# A nanobody against a Calothrix protein, one swap at a time

The surface covered by this nanobody was a patch of short strands and the loops beside them, on a putative restriction endonuclease domain-containing protein from Calothrix elsteri. The effect of each swap was inferred from modelled complexes, so structures and outcomes alike were computed, not measured.

Target sequence, possibly one domain of the protein: MNGVTSKGTQNQDQEHKKTLYEQLGVLEYWLFDPKGEWIVEKLRGYRLQNDIYQLITDGQCQALGLGISVEGQLLGLYRTDTGEKLLIPTELAEQLQYERQRADIQQERAEKLAEYLRRREAACR

Starting nanobody: QVQLVESGGGLVRPGGSLRLSCAASGSISSMFFMGWYRQAPGKQRELVARILNNGNITYADSVKGRFTISRDNAKNAVYLQMNSLKPEDTAVYYCNALRLAAGSENYWGQGTQVTVSS

Residues are numbered sequentially along each chain, not by an antibody scheme. Of the nanobody's three binding loops, CDR1 initially placed Phe32 and Phe33 against the target's Tyr78 and nearby residues. CDR2 lay along the target loop from Thr80 to Gly83. CDR3 reached the target's Tyr78, Gly59, Glu41 and the strand from Gly67 to Ser69, while the framework's Gln44 met the target's Tyr98.

Each design carried one swap in the binder and was compared with the baseline, meaning the best design up to that point.

## Around the target's Asp81 and Tyr78

When the binder took on asparagine 56 to proline, its predicted engagement with the target was preserved. Asn56, in CDR2, had hydrogen-bonded to the backbone of the target's Asp81. Proline cannot donate such a bond and only grazed Asp81, and the binder's Leu52 also lost contact with the target's Gly83. Both contacts were apparently dispensable, but with no gain the baseline stayed unchanged.

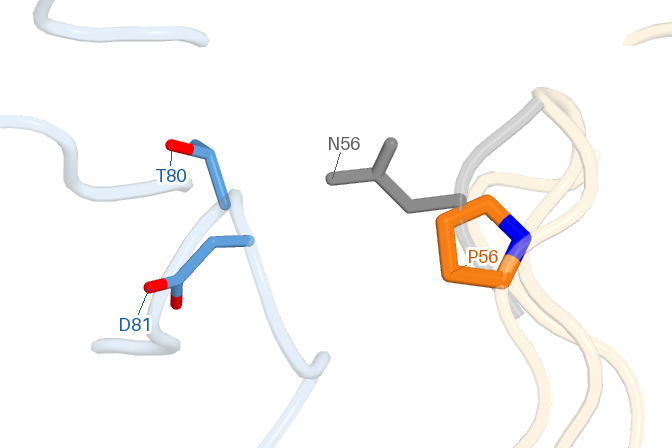
Asparagine 56 to proline beside the target's Thr80 and Asp81, with the old side chain gray, the new one orange and target residues blue. Dashes in these pictures mark polar contacts in a single prediction; only those that persist from model to model count as bonds in the text.

With leucine 98 to tyrosine, the binder was predicted to grip the target far worse. Leu98, in CDR3, had rested against the target's Tyr78, whereas the variant could not be placed with confidence. Two aromatic rings can pack well together, but a long, rigid tyrosine may not have fitted the space that suited leucine.

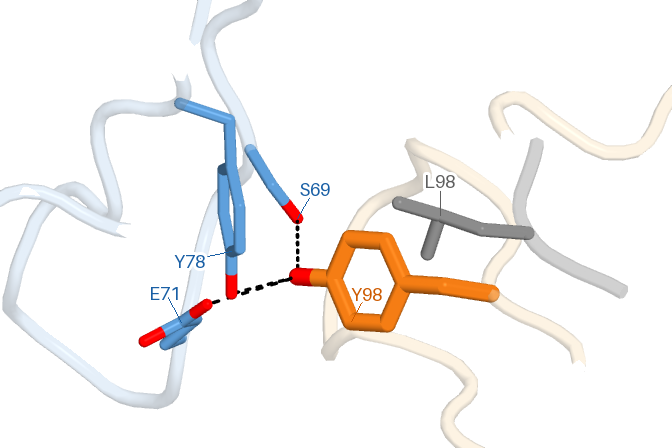
Leucine 98 to tyrosine, with the target's Ser69, Glu71 and Tyr78.

Under glutamate 105 to asparagine, the predicted affinity moved upward, and this design became the baseline. Neither residue at this CDR3 position kept a steady contact with the target, so contacts did not explain the gain. Removing a negative charge near a fairly acidic surface might have helped, as might a change in the loop's preferred shape.

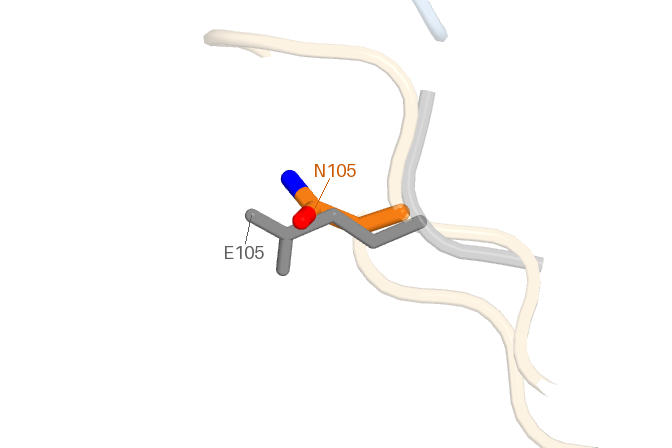
Glutamate 105 to asparagine, with no target residue close enough to be drawn.

Once the binder took on phenylalanine 33 to tyrosine, its modelled engagement held level. Phe33, in CDR1, had lain against the target's Tyr78 and Gly83, and tyrosine kept only Gly83. The added hydroxyl seemed tolerable but brought no advantage, so the baseline kept phenylalanine.

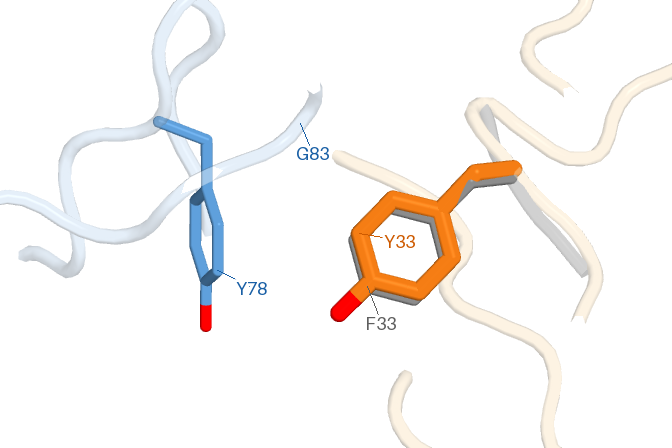
Phenylalanine 33 to tyrosine, with the target's Tyr78 and Gly83.

## The CDR3 leucines

With leucine 100 to phenylalanine, the computed grip was much weaker. The binder's Leu100 had nestled against the target's Gly59, Gly67 and Ile68, and the variant had no reliable placement. Glycines leave their backbone open to close packing, and a branched leucine probably matched this surface better than a broad, flat ring.

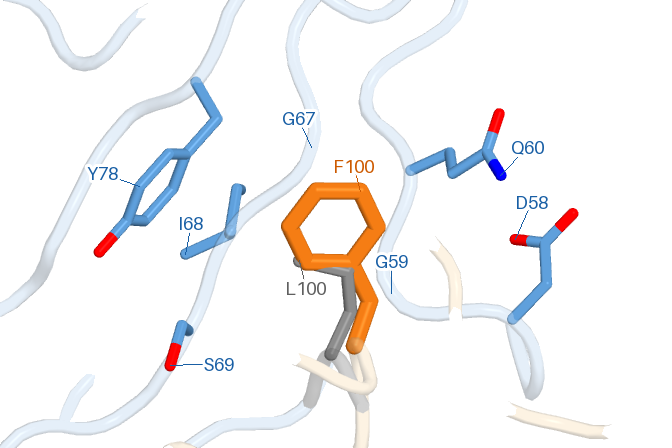
Leucine 100 to phenylalanine, with target residues including Gly59, Gly67, Ile68 and Tyr78.

Under leucine 98 to serine, the predicted affinity fell steeply. Where leucine had covered part of the target's Tyr78, the model now found no convincing arrangement of the two proteins. Serine is small and polar and offers little surface to an aromatic ring. Together with the tyrosine result, this suggested a need for a nonpolar side chain of about leucine's size.

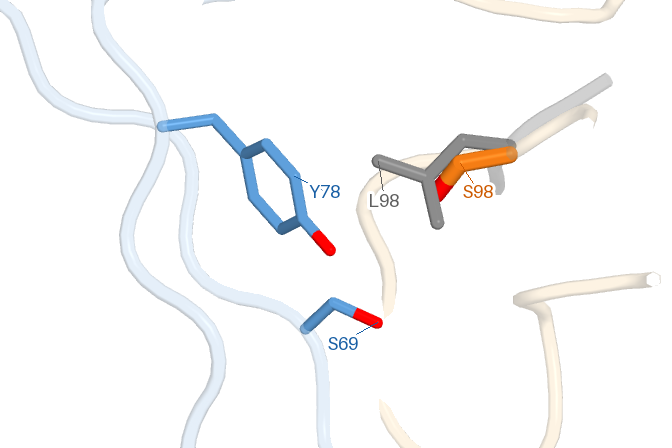
Leucine 98 to serine, with the target's Ser69 and Tyr78.

When the binder took on leucine 98 to proline, its predicted engagement was severely impaired. Leucine's packing against the target's Tyr78 again gave way to an uncertain placement. Proline is largely nonpolar, but it has little reach and restricts the backbone, so it may have both left a gap and distorted the base of CDR3.

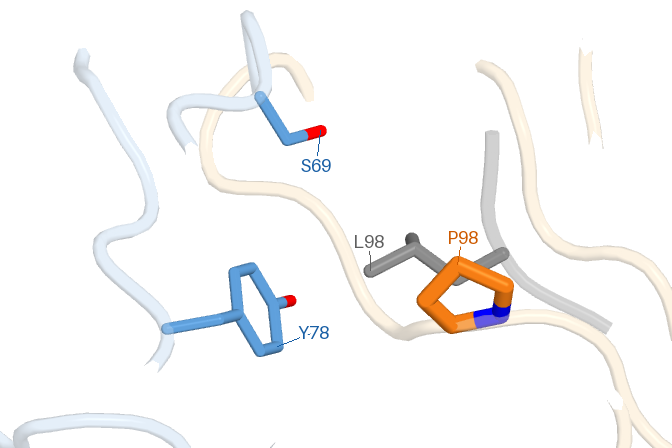
Leucine 98 to proline, laid onto the earlier design's pose, with the target's Ser69 and Tyr78.

With leucine 100 to arginine, the binder was expected to hold the target far less well. No dependable complex replaced the one in which leucine met the target's Gly59, Gly67 and Ile68. Like phenylalanine, arginine is larger than leucine, and it also carries a charge that is costly to bury. The baseline still differed from the start only by Asn105.

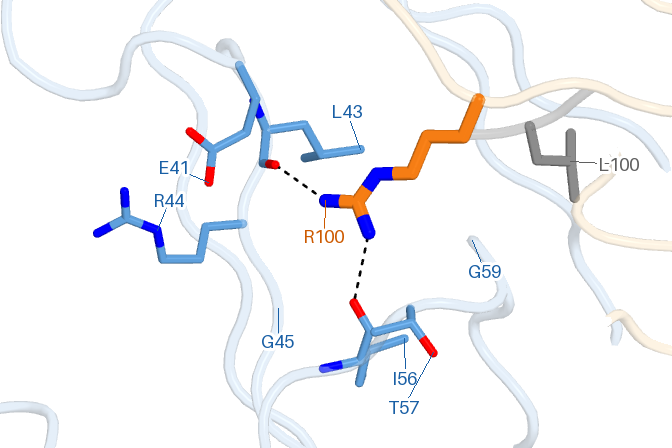
Leucine 100 to arginine, with target residues including Glu41, Leu43, Ile56, Thr57 and Gly59.

## The target's Thr80 to Gly83 loop and the Ser69 strand

Under arginine 50 to asparagine, the computed affinity moved downward. Arg50, at the start of CDR2, had hydrogen-bonded to the backbone of the target's Thr82 and lain against Gly83. Asparagine only brushed Thr82. It can donate hydrogen bonds too, but was probably too short to deliver one here, and the baseline kept arginine.

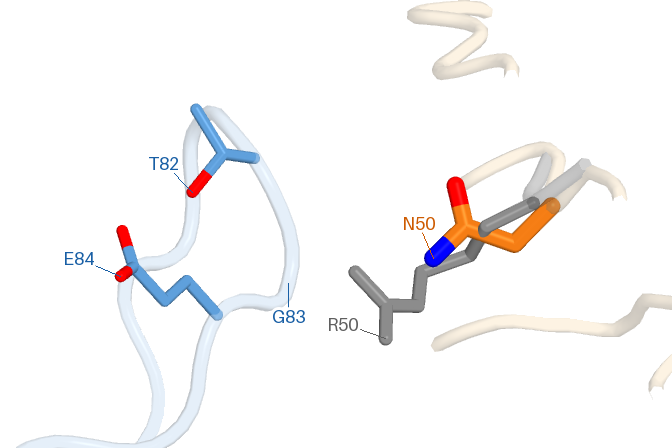
Arginine 50 to asparagine, with the target's Thr82, Gly83 and Glu84.

When the binder took on serine 104 to alanine, its predicted engagement was essentially unchanged. Ser104, in CDR3, had made only glancing contact with the target's Val70, and alanine settled against Ser69 instead. The hydroxyl seemed to matter little in this baseline, where either small residue fitted. The swap was not carried forward.

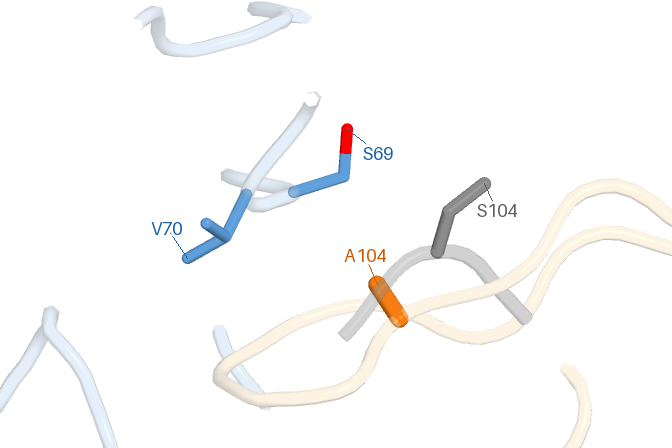
Serine 104 to alanine, with the target's Ser69 and Val70.

With phenylalanine 32 to methionine, the modelled grip was far poorer. In the baseline, this CDR1 ring lay against the target's Thr80 and Gly83, but the variant had no well-defined position on the target. Methionine is also hydrophobic, so the loss suggested that the ring's flat, rigid shape mattered.

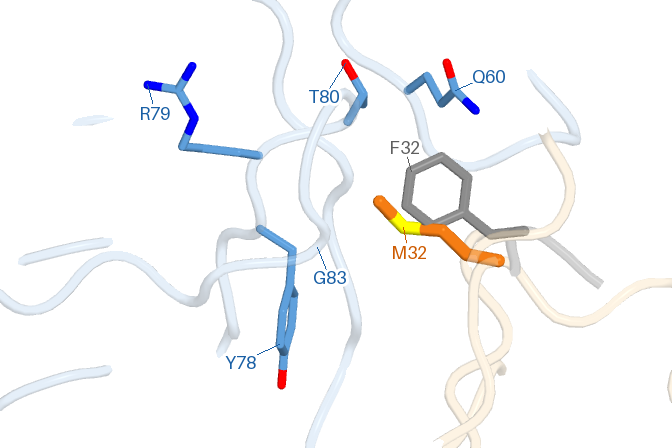
Phenylalanine 32 to methionine, with target residues including Tyr78, Thr80 and Gly83.

Under leucine 52 to glycine, the predicted affinity dropped sharply. Leu52, in CDR2, had covered the target's Asp81, Thr82 and Gly83, and without it the binder could not be placed reliably. Glycine removes the side chain and loosens the backbone, and either change could have undermined the fit against this loop.

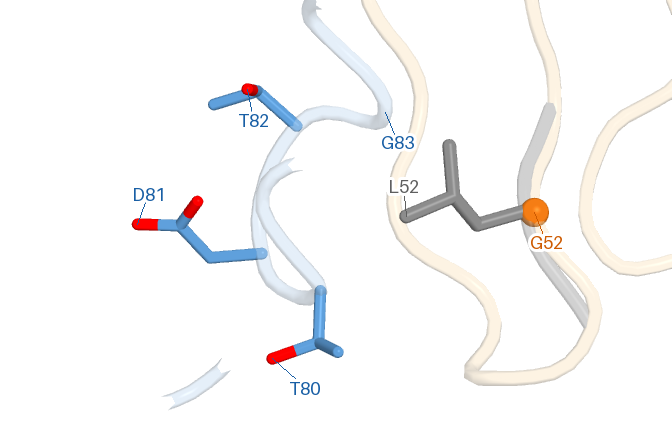
Leucine 52 to glycine, laid onto the earlier design's pose, with the target's Thr80, Asp81, Thr82 and Gly83.

Once the binder took on phenylalanine 32 to tyrosine, its computed engagement was greatly impaired. The ring that had met the target's Thr80 and Gly83 gained only a hydroxyl, yet no trustworthy complex emerged. That group may have lacked room or a hydrogen-bonding partner. The same change had been tolerated at neighbouring position 33, but here both tyrosine and methionine pointed to a close fit around phenylalanine, which the baseline retained.

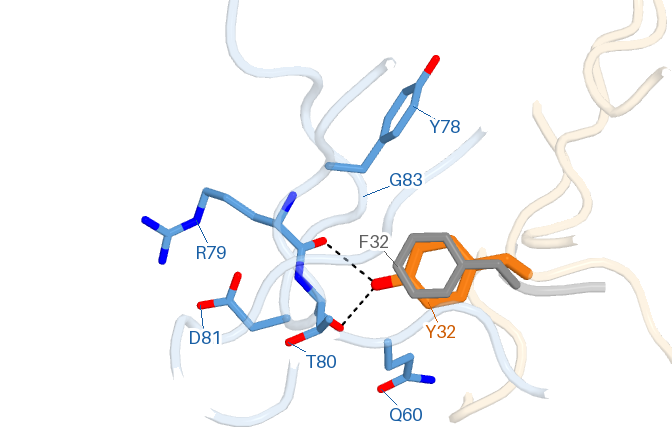
Phenylalanine 32 to tyrosine, with target residues including Gln60, Tyr78, Thr80 and Gly83.

## The middle of CDR3 and the CDR2 leucine

With alanine 102 to proline, the binder was predicted to grip the target better, and this design became the baseline. Ala102, in CDR3, had scarcely reached the target's Glu41, whereas proline packed against Thr57. The binder's Ala101 also gained a backbone-to-backbone hydrogen bond with the target's Gly59. Proline's ring limits backbone rotation and may have held the loop in a shape suited to that pairing.

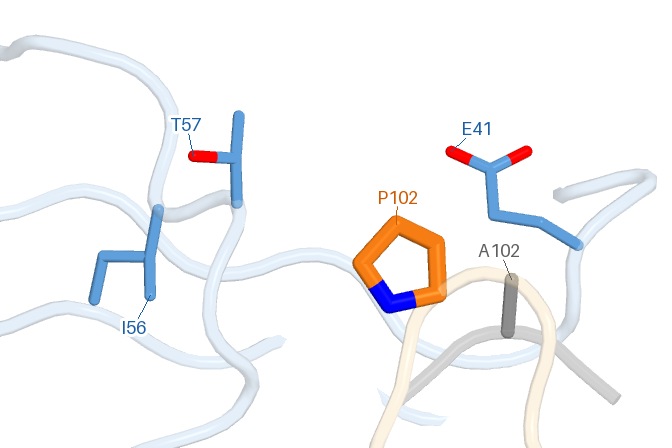
Alanine 102 to proline, with the target's Glu41, Ile56 and Thr57.

Under leucine 100 to phenylalanine, now made alongside Pro102, the predicted affinity again plunged. In this baseline, leucine touched the target's Ser69 as well as Gly59, Gly67 and Ile68, while the variant's placement was once more uncertain. The nearby proline had apparently not made the site any more receptive to an aromatic ring.

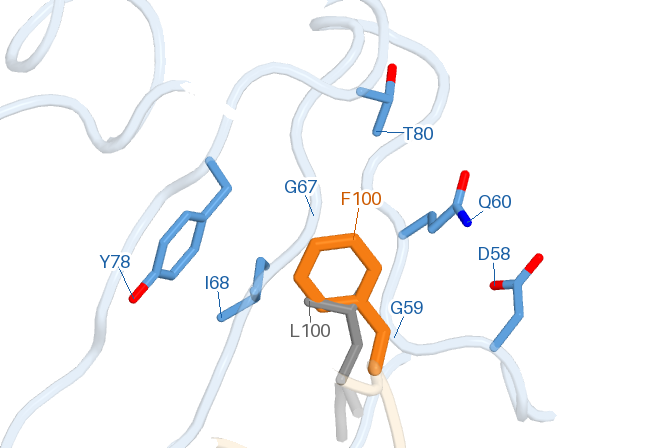
Leucine 100 to phenylalanine, with target residues including Gly59, Gly67, Ile68 and Tyr78.

When the binder took on leucine 52 to valine, its expected engagement was preserved. Leucine had spanned the target's Asp81, Thr82 and Gly83, and the shorter valine kept only Thr82. Set beside the glycine result, this suggested that a modest nonpolar side chain was enough. With no gain from valine, leucine stayed in the baseline.

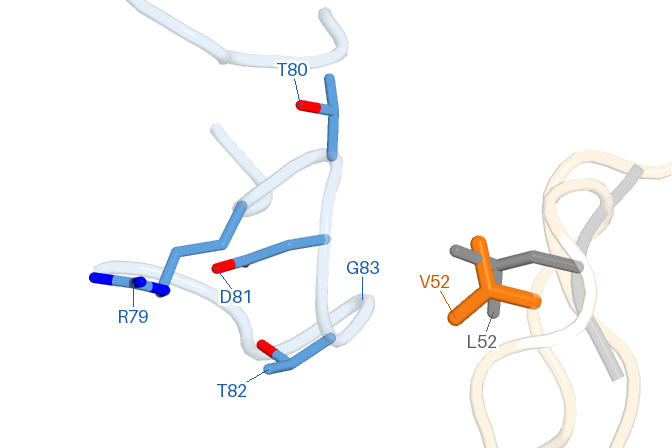
Leucine 52 to valine, with the target's loop from Arg79 to Gly83.

With proline 102 to serine, the binder's computed grip weakened. Serine lay against the target's Glu41 instead of Thr57. The binder's Ala101 lost its backbone hydrogen bond to the target's Gly59, and its Phe32 lost contact with Gly83. Serine thus resembled the original alanine, supporting the inference that proline helped by shaping the loop. Pro102 was kept.

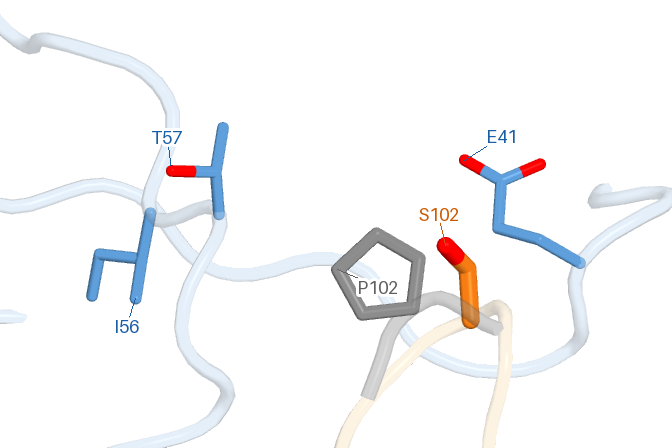
Proline 102 to serine, with the target's Glu41, Ile56 and Thr57.

Under serine 104 to arginine, the predicted affinity moved far downward. In this baseline, Ser104 sat against the target's Ser69 and Val70 and hydrogen-bonded to the Val70 backbone. Arginine kept Ser69 and gave up Val70, but formed a salt bridge with the target's Glu71 and a hydrogen bond to Tyr78.

The rest of the interface shifted too. The binder's Leu100 left the target's Gly59 and Ile68 for Tyr78. Its Phe32 gained Tyr78 as Phe33 lost it, and its Leu52 gained Thr80. The bulky arginine probably displaced CDR3 at a cost that the new polar contacts could not repay, and the swap was dropped.

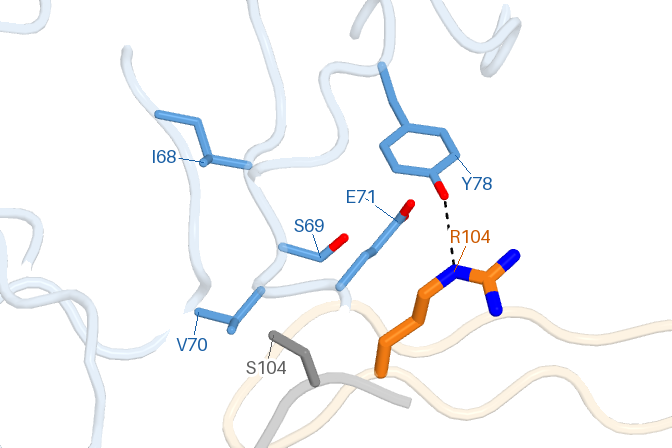
Serine 104 to arginine, with the target's Ser69, Val70, Glu71 and Tyr78.

## What this target wants from a binder

The best design carried glutamate 105 to asparagine and alanine 102 to proline. It was predicted to bind far better than the starting nanobody, although its modelled interface was only moderately certain.

Final nanobody: QVQLVESGGGLVRPGGSLRLSCAASGSISSMFFMGWYRQAPGKQRELVARILNNGNITYADSVKGRFTISRDNAKNAVYLQMNSLKPEDTAVYYCNALRLAPGSNNYWGQGTQVTVSS

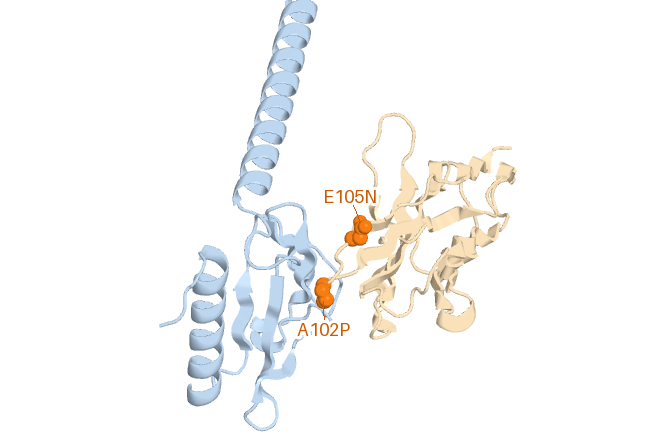
The whole final complex, with the target pale blue, the binder pale orange and the side chains that differ from the start as orange spheres.

The predictions favored closely fitted hydrophobic side chains at the core of the interface: the binder's Phe32 against the target's Thr80 and Gly83, Leu98 against Tyr78, and Leu100 against Gly59 and the Gly67 to Ser69 strand. Every replacement tried at these positions fared far worse, even seemingly conservative ones.

Along the target's Thr80 to Gly83 loop, they favored the long hydrogen-bond donor Arg50 and a nonpolar residue, leucine or valine, at binder position 52. Position 33 accepted tyrosine and position 56 accepted proline. Asn54, which bonded to the target's Thr80 backbone, was never varied.

In CDR3, they favored proline at 102, with Ala101 pairing with the backbone of the target's Gly59 and Ile68, a small residue at 104, and asparagine over glutamate at 105. They argued against resizing the core side chains, shortening Arg50, stripping position 52 to glycine, or adding bulk at 104 for the sake of a salt bridge.